# Fitting a minibinder to a bacterial DUF2004 protein

The surface this binder covers, on a bacterial DUF2004 domain-containing protein, is a spread of strands bordered by helices and loops. It is rich in acidic side chains, with aromatic and other nonpolar residues set among them. Every structure and outcome here is a computed prediction, with no binding measurement behind it.

Target sequence: MSKINHEFFGEIDTEKGVDEQFGEKLDDVRVLWEEEYNGIMTTLWYDSGYEFKVGVLDTFAEFLRNSENYFEKAKEALKCYLKVDDEYIVFHKEELELDISDEICEFVEQMKIEEISLWAGENLISVDFMINPEESDQILCVKFNDSLEVESVDWES

Starting binder, 67 residues: MSADEEVEEFRERFRLALEYILDNPDNPDVLRFLFPGERPPEPTPEELLAAFVRKARRQLRRILRRQ

Structure prediction before any mutation:
Amino acid sequence: MSKINHEFFGEIDTEKGVDEQFGEKLDDVRVLWEEEYNGIMTTLWYDSGYEFKVGVLDTFAEFLRNSENYFEKAKEALKCYLKVDDEYIVFHKEELELDISDEICEFVEQMKIEEISLWAGENLISVDFMINPEESDQILCVKFNDSLEVESVDWES
Amino acid sequence: MSADEEVEEFRERFRLALEYILDNPDNPDVLRFLFPGERPPEPTPEELLAAFVRKARRQLRRILRRQ
């Protein structure tokens, strides 16, 4: 029996939750839970190539319940990343010619959180930041490990 | 084009692109498409899949929101 009852996520079935919206199923990758949490689309993913450890759900719940604190940590990581590598800013100002700030602190404060991905198995949390969701599909993704520390910032397309 | 038709075209392109990515995980064009910066990560095939699936879902939601 693969059904789990969690105090935050409710009932979860690790053998269900395929996403038919993408056409054929990805047999190994499932959406176990998805909600708009505090205005942000939040998705619990399970890649069945990994062992599912129910204890990771407590970590994900802690992240979500204390999300403002972790969002501030993510913003600090974004500032550090952009001080070293400002290509994301340059791309949006020069290639897309968007009317945006090139001052790093102001730029990061203008970024929007588009979605949160909670990866069971990998035990990783991705927070996807975008400067202008209407005009650009480019993301700065802040990734937290299972100790809730920032592990990386990656520019994803 | 209707929203249903746009969604169906997107799903077909996604299916074809996913097959290509899984068959060619070290192709530089795949890496540049998903990770455009000067210093992209060196992803495992699983990390490529995760990034591509998230990209596809964002694109689908944008299509649906505009309808």
């Amino acid at each position: 029996m693969s059904k789990i009852n969690h105090e935050f996520f409710g009932e979860i079935d690790t053998e269900k939750g395929v996403d038919e919206q993408f056409g054929e199923k990805l047999d190994d990758v499932r959406v176990l839970w998805e909600e708009e949490y505090n205005g942000i689309m939040t998705t619990l993913w399970y890649d069945s190539g990994y062992e599912f450890k129910v204890g990771v759900l407590d970590t994900f719940a802690e992240f979500l319940r204390n999300s403002e604190n972790y969002f501030e940590k993510a913003k600090e990581a974004l500032k550090c990343y952009l001080k070293v590598d400002d290509e994301y800013i340059v791309f949006h100002k020069e290639e897309l010619e968007l009317d945006i700030s090139d001052e790093i602190c102001e730029f990061v404060e203008q970024m929007k959180i588009e979605e949160i991905s909670l990866w069971a198995g990998e035990n990783l949390i991705s927070v996807d930041f975008m400067i202008n969701p209407e005009e650009s599909d480019q993301i700065l993704c802040v990734k937290f490990n299972d100790s809730l520390e920032v592990e990386s910032v990656d520019w994803e397309s | 084009m209707s929203a249903d038709e746009e969604v169906e075209e997107f799903r077909e392109r996604f299916r074809l692109a996913l097959e290509y990515i899984l068959d060619n995980p070290d192709n530089p064009d795949v890496l540049r498409f998903l990770f455009p910066g000067e210093r992209p990560p060196e992803p495992t095939p699983e990390e490529l899949l995760a990034a591509f699936v998230r990209k596809a879902r964002r694109q689908l939601r944008r299509i649906l929101r505009r309808q």

At the start, the binder's first helix lies against target Q21, F22 and L26. Its second helix and the following loop meet target E87 and the end of the target chain, W155 to S157. Its third helix covers target F22, W45 and W119 and forms salt bridges with the surrounding acids. Each variant is made from, and compared with, the best design so far, called the parent sequence.

1. What do R15E, E38R and R54K do to affinity for the target? They raise it greatly in the prediction, and the variant becomes the parent sequence. In the binder's loop, E38 sits near the like charge of target E87, whereas R38 forms a salt bridge with it and keeps the backbone hydrogen bond. On the first helix, E15 meets target K25, where R15 has no steady partner, and binder E19 gains a salt bridge to the same lysine. On the third helix, K54 keeps the bridges to target D128 and E156. Better charge matching probably helps, though no substitution can be credited alone.

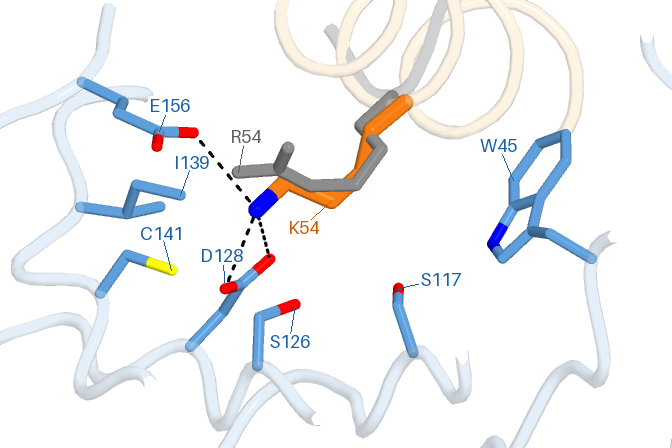
R54K among target W45, D128, I139 and E156, with the old side chain in gray, the new one in orange and target residues in blue. In every panel, a dashed line is a polar contact in that particular model; the text follows the consensus of the predictions, so the two can differ.

2. How would F14Y, F33H and R57P change the interaction with the target? They are predicted to weaken it severely, leaving no reliable bound arrangement. In the parent sequence, F14 touches target F22 and L26, the F33 backbone bonds to target S157, and R57 pairs with target D19 and E34 while lying on F22, V31 and W45. Proline cannot supply those salt bridges and tends to break helices, making it a likely contributor.

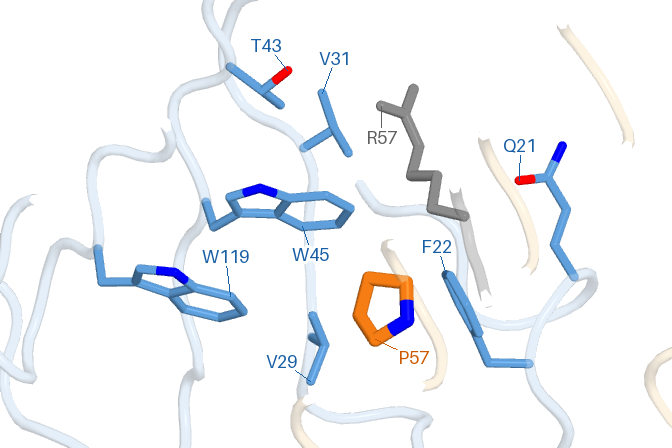
R57P with target residues including F22, V31 and W45.

3. Does the R57L and R61H variant weaken or strengthen the association? It weakens the modelled association sharply, and the binder cannot be placed with confidence. Both third-helix arginines normally pair with target acids, R57 with D19 and E34, and R61 with E34 and E115. Leucine offers no polar group and histidine is shorter and mostly neutral, so this acidic patch probably goes unsatisfied.

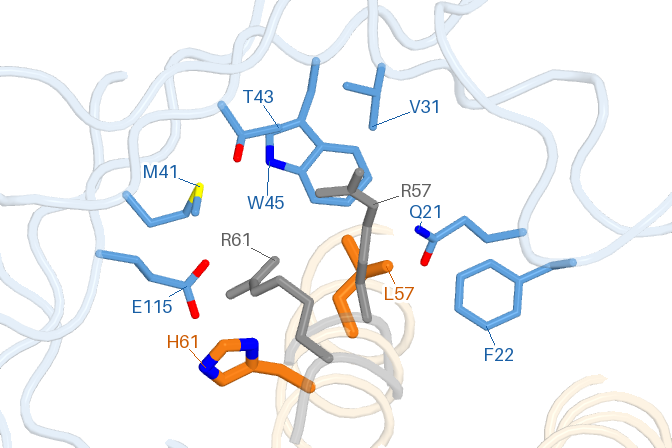
R57L and R61H laid onto the parent's pose, near target F22, V31, W45 and E115.

4. What happens to affinity with F35L, V53D and R57F? Predicted affinity drops steeply, and no convincing complex emerges. Binder F35 normally rests on target E156, and V53 on target L26 and W45. Aspartate at 53 would push a charge against that nonpolar patch, while phenylalanine at 57 could cover the surface but not hydrogen bond to the nearby acids. Either might account for the loss.

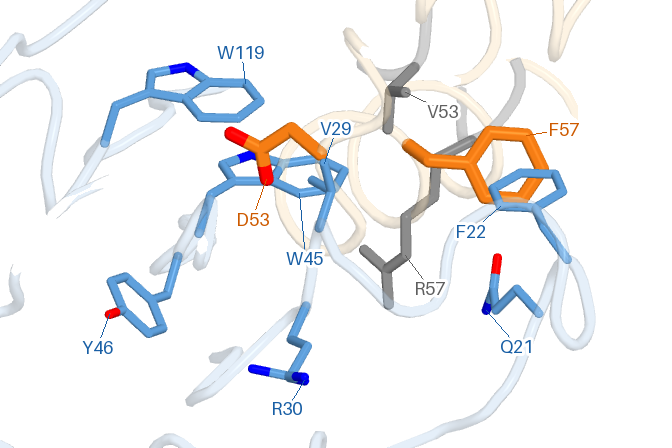
R57F and V53D laid onto the parent's pose, near target F22, V29, W45 and W119.

5. How would P41S and E46P alter the interaction? It is expected to become far weaker, with the binder's position uncertain. In the parent sequence, loop residue P41 touches target D154 and third-helix E46 touches target Y50. Removing one proline and adding another may disturb how the loop leads into the helix, but the contacts alone do not explain so large an effect.

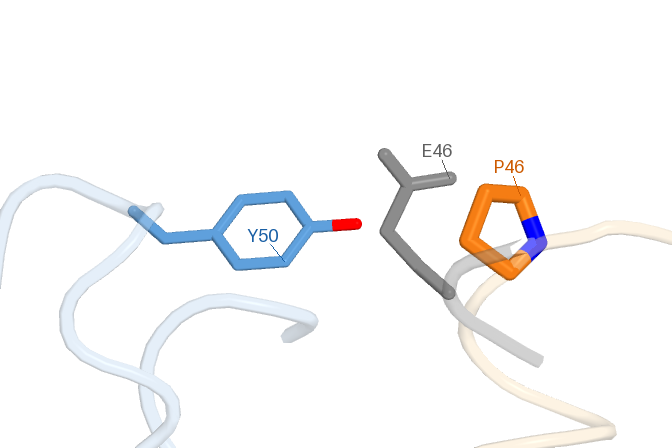
E46P laid onto the parent's pose, beside target Y50.

6. Do L34F and A56K loosen or tighten the association? They loosen it greatly in the prediction, which yields no dependable pose. Binder L34 bonds to target S157 backbone to backbone, something phenylalanine could do in principle. Binder A56 sits against target F22, where a long, charged lysine may fit poorly, although the two effects cannot be separated.

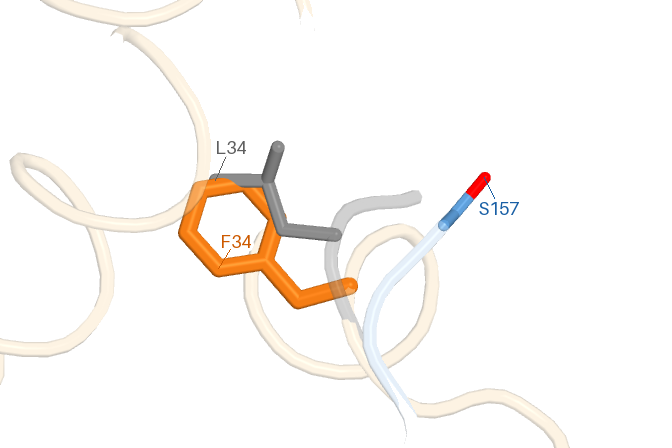
L34F laid onto the parent's pose, beside target S157.

7. What do R57P and R61E do to affinity? They cut computed affinity severely, and the binder finds no settled position. The arginines that pair with target D19, E34 and E115 are gone. Proline probably distorts the third helix as well, and glutamate at 61 would face acids that repel it.

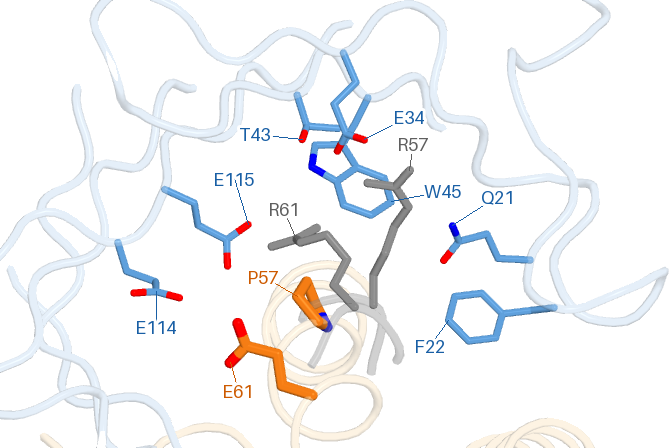
R57P and R61E laid onto the parent's pose, near target F22, E34, W45 and E115.

8. How would F14Y and A50V change the interaction? They would weaken it, according to the prediction. Binder Y14 keeps the contact with target F22 but loses L26, perhaps because its hydroxyl suits that nonpolar spot poorly. V50 touches target W119, as alanine does. Elsewhere, binder E19 loses its bridge to target K25, and binder E46 ends up near the like charges of target D47 and E122, suggesting a less comfortable fit overall.

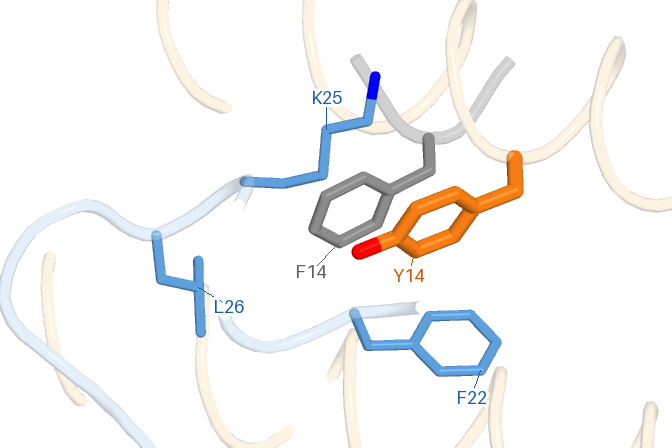
F14Y with target F22, K25 and L26.

9. Does the A50V and A51N variant weaken or strengthen the association? It weakens predicted binding greatly, and no trustworthy complex results. On the parent's third helix, A50 lies against target W119 and A51 only grazes target E156. Valine and asparagine both favor helices less than alanine does, so the cost may lie in the binder's own fold.

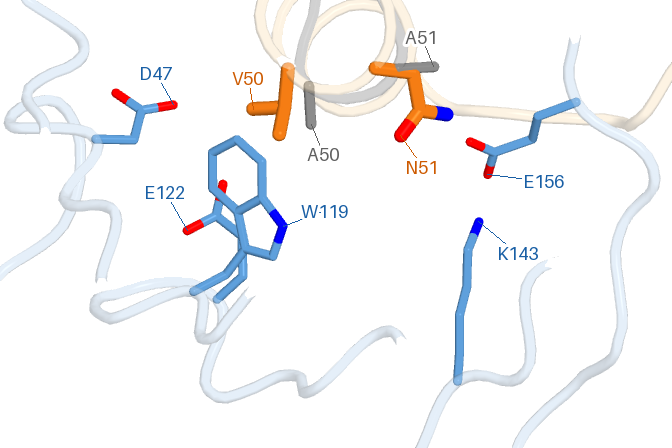
A50V and A51N laid onto the parent's pose, near target W119, E122 and E156.

10. What is the effect of P36Y, A50V and V53K on affinity? A large predicted fall, with no well-defined binding mode. The variant replaces the loop proline that nestles against target W155, E156 and S157, and again puts valine opposite target W119. It also sets a charge where V53 meets target L26 and W45. Together with V53D, this hints that position 53 should stay nonpolar, though neither substitution appears alone.

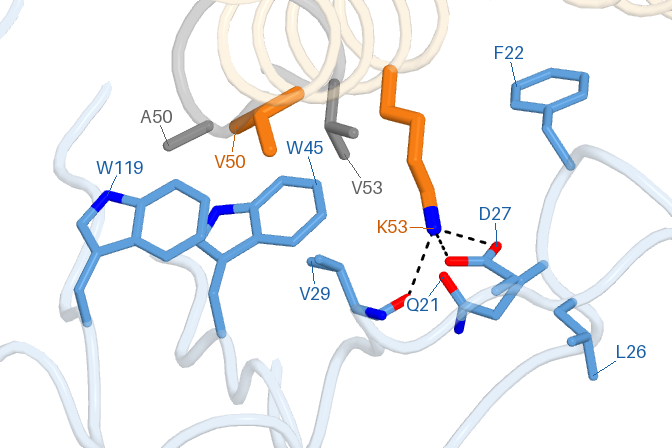
V53K and A50V with target residues including L26, W45 and W119.

11. How would E19R and P36K affect the interaction? The modelled interaction would be much weaker, and its geometry unresolved. Arginine at 19 replaces an acidic partner of target K25 with a like charge. Lysine at 36 gives up the rigid ring that fits against target W155 to S157, and may loosen the loop.

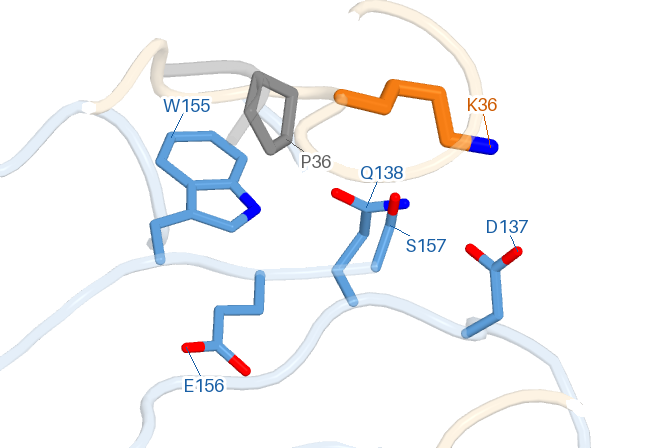
P36K with target residues including W155, E156 and S157.

12. Do G37M and R39K weaken or strengthen the association? They weaken it greatly in the prediction. Both loop positions barely reach the target in the parent sequence, whereas M37 now touches target W155 and K39 pairs with target D85. However, binder R38 loses its backbone bond to target E87, P41 leaves target D154, and K54 loses its bridge to target E156. Replacing the flexible glycine may reshape the loop, buying new contacts at the expense of established ones.

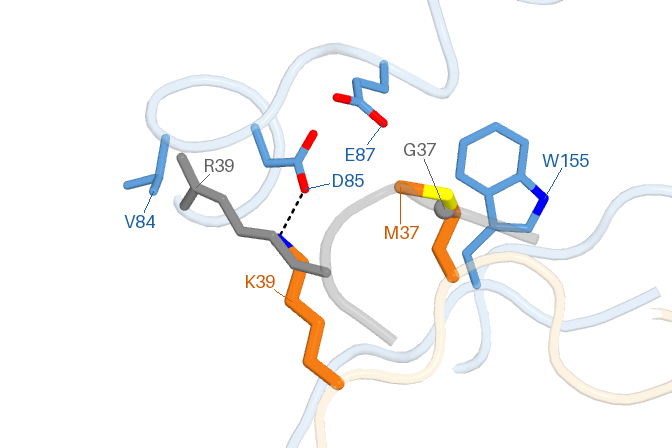
G37M and R39K with target V84, D85, E87 and W155.

13. What do A50R and L60Y do to affinity? They raise predicted affinity, and both third-helix substitutions join the parent sequence. R50 keeps alanine's contact with target W119 and adds a salt bridge to target E122, a natural role for a long side chain with a charged tip. Size alone is therefore unlikely to explain the A50V results. Position 60 trades leucine's contact with target Q21 for an aromatic one with target F22. Either change, or both, may supply the gain.

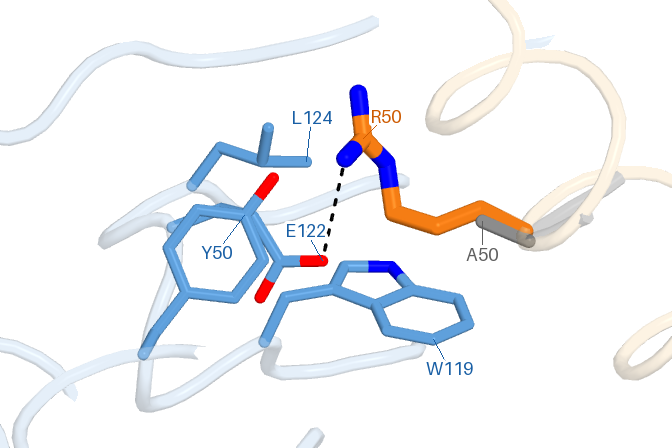
A50R with target Y50, W119, E122 and L124.

14. How would E15A and Y60P change the interaction? They are expected to weaken it greatly. A15 no longer reaches target K25, and P60 loses target F22. Binder F14 and A56 also come away from F22, which suggests that proline in the third helix disturbs the whole cluster around that ring.

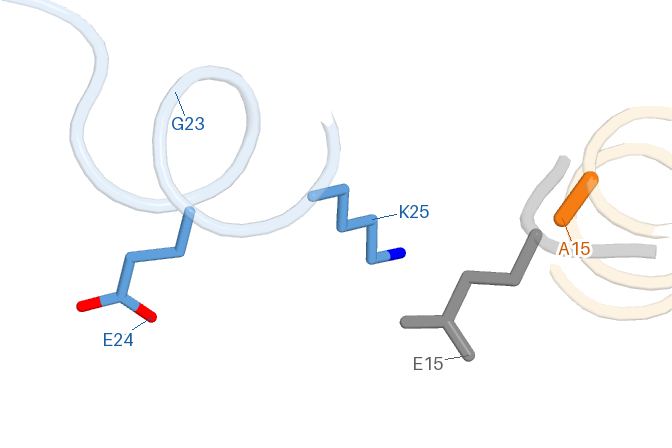
E15A with target G23, E24 and K25.

15. Is the association weaker or stronger with F33L, L34K and R38D? Far weaker, as computed. The backbone bonds from binder positions 33 and 34 to target S157 disappear. L33 instead touches target E156, while K34 bonds to the backbone of target W155 and pairs with E87. D38 loses the arginine's hold on target E87, and binder P36 leaves target E156 and S157. The segment appears to slip along the target, possibly helped by charge repulsion at 38.

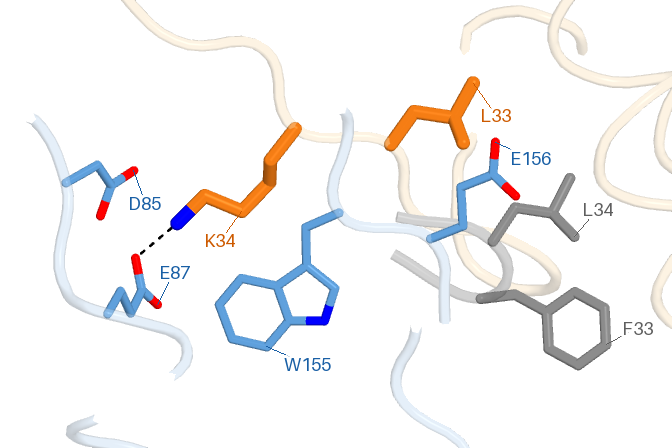
L34K and F33L near target D85, E87, W155 and E156, with the old binder laid onto the new pose.

16. What do Y60N and R65T do to affinity? They reduce it in the prediction. The small, polar N60 loses the tyrosine's contact with target F22. Binder R57 also leaves that ring, and R58 loses its bridge to target D128. Position 65 has no lasting contact before or after, so the missing aromatic is the likelier cause.

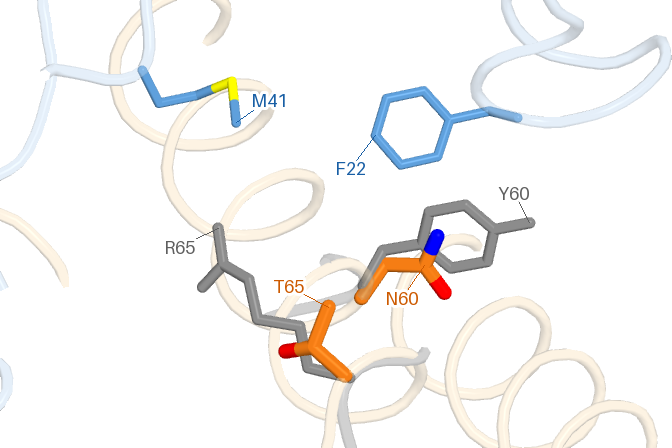
Y60N and R65T with target F22 and M41.

17. How would R38E, L49R and R62I alter the interaction? They would weaken the predicted interaction severely. R49 gains a bond to the backbone of target K25 and a salt bridge to target D28, where leucine only brushes the surface. Position 62 has little contact to lose. But E38 gives up target E87, and binder K55 loses its bridge to target D137. An acid at 38 again accompanies a poorer result, plausibly through repulsion.

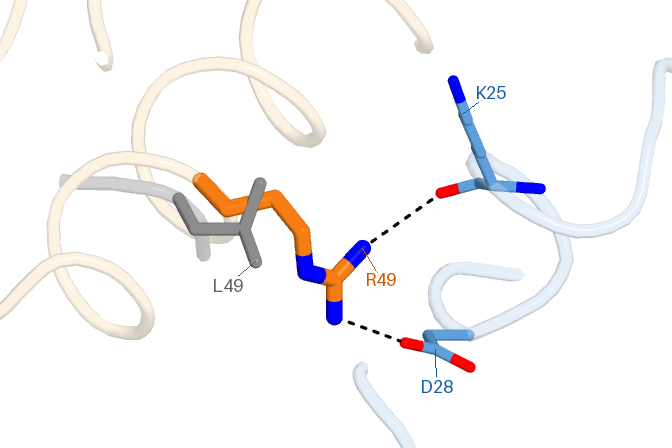
L49R near target K25 and D28, with the old binder laid onto the new pose.

18. Does the F10H and P40G variant weaken or strengthen the association? It does neither to any clear degree in the prediction, so the parent sequence stays. On the first helix, H10 loses phenylalanine's contact with target F22, while loop position 40 has no steady partner either way. Binder R38 leaves target E87 for a salt bridge with target D154, and R11 gains a bond to the backbone of target Q21. Gains and losses may roughly cancel.

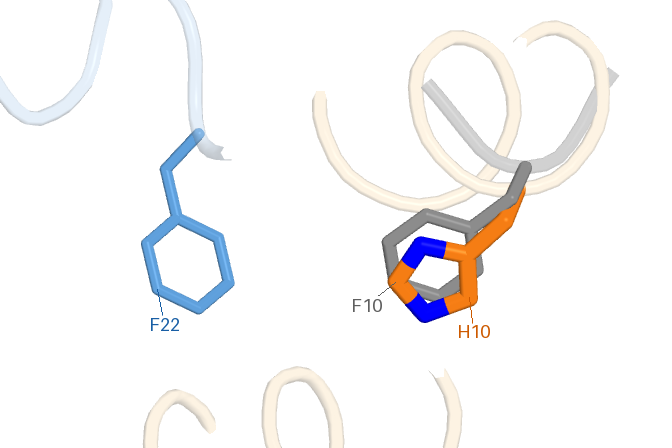
F10H beside target F22.

19. What do R11L and R57Y do to affinity? They raise computed affinity, and both are kept. L11 gives up a hydrogen bond to the backbone of target F22 but lies against Q21 and K25 as well as F22. Y57 gives up the salt bridges, yet still covers target F22, V31 and W45 and hydrogen bonds to target E34. Position 57 evidently need not be charged. Tyrosine may suit it by combining packing with a polar tip that leucine and phenylalanine lack, though its share of the gain is unknown.

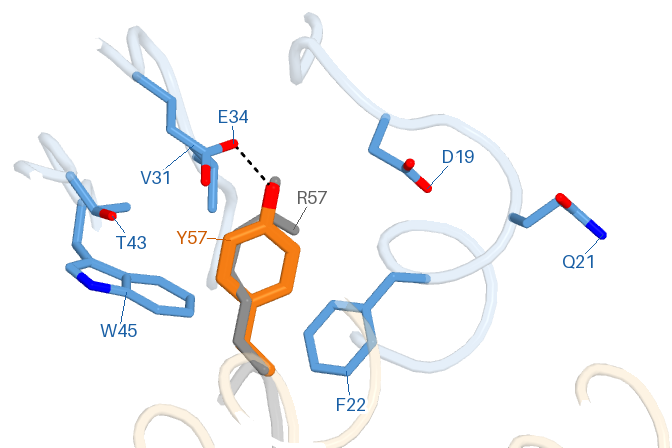
R57Y with target residues including D19, F22, V31, E34 and W45.

That variant is the best design overall, with a confidently modelled interface and far better predicted binding than the start. It carries R11L, R15E, E38R, A50R, R54K, R57Y and L60Y.

Final sequence: MSADEEVEEFLERFELALEYILDNPDNPDVLRFLFPGRRPPEPTPEELLRAFVKKAYRQYRRILRRQ

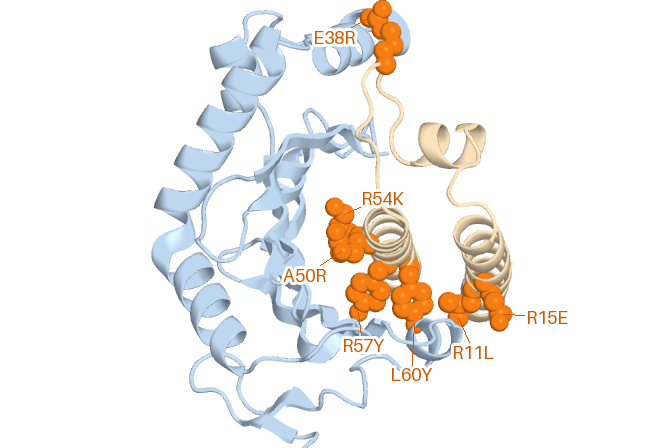
The final complex, with the target in pale blue, the binder in pale orange and side chains that differ from the start as orange spheres.

The predictions favor a binder that surrounds target F22, L26 and W45 with nonpolar and aromatic side chains: L11 and F14 from the first helix, and V53, a small A56, Y57 and Y60 from the third. At binder position 57, they favor a large side chain that can both pack and make a polar contact with target E34.

Around that core, they favor matched charges. Binder R38 meets target E87, R50 meets target E122, and K54, R58 and R61 serve the target's acidic patch of E34, E115, D128 and E156. Target K25 calls for the opposite charge, supplied by binder E15. At the end of the target chain, the favored designs keep the backbone bonds from binder positions 33 and 34 to S157, with binder P36 alongside.

The features to avoid are inferred from variants with several substitutions each: new prolines in the third helix, valine at 50, charges at 53 or 56, acids at 38 or 61, and loop changes that add a contact while displacing those already in place.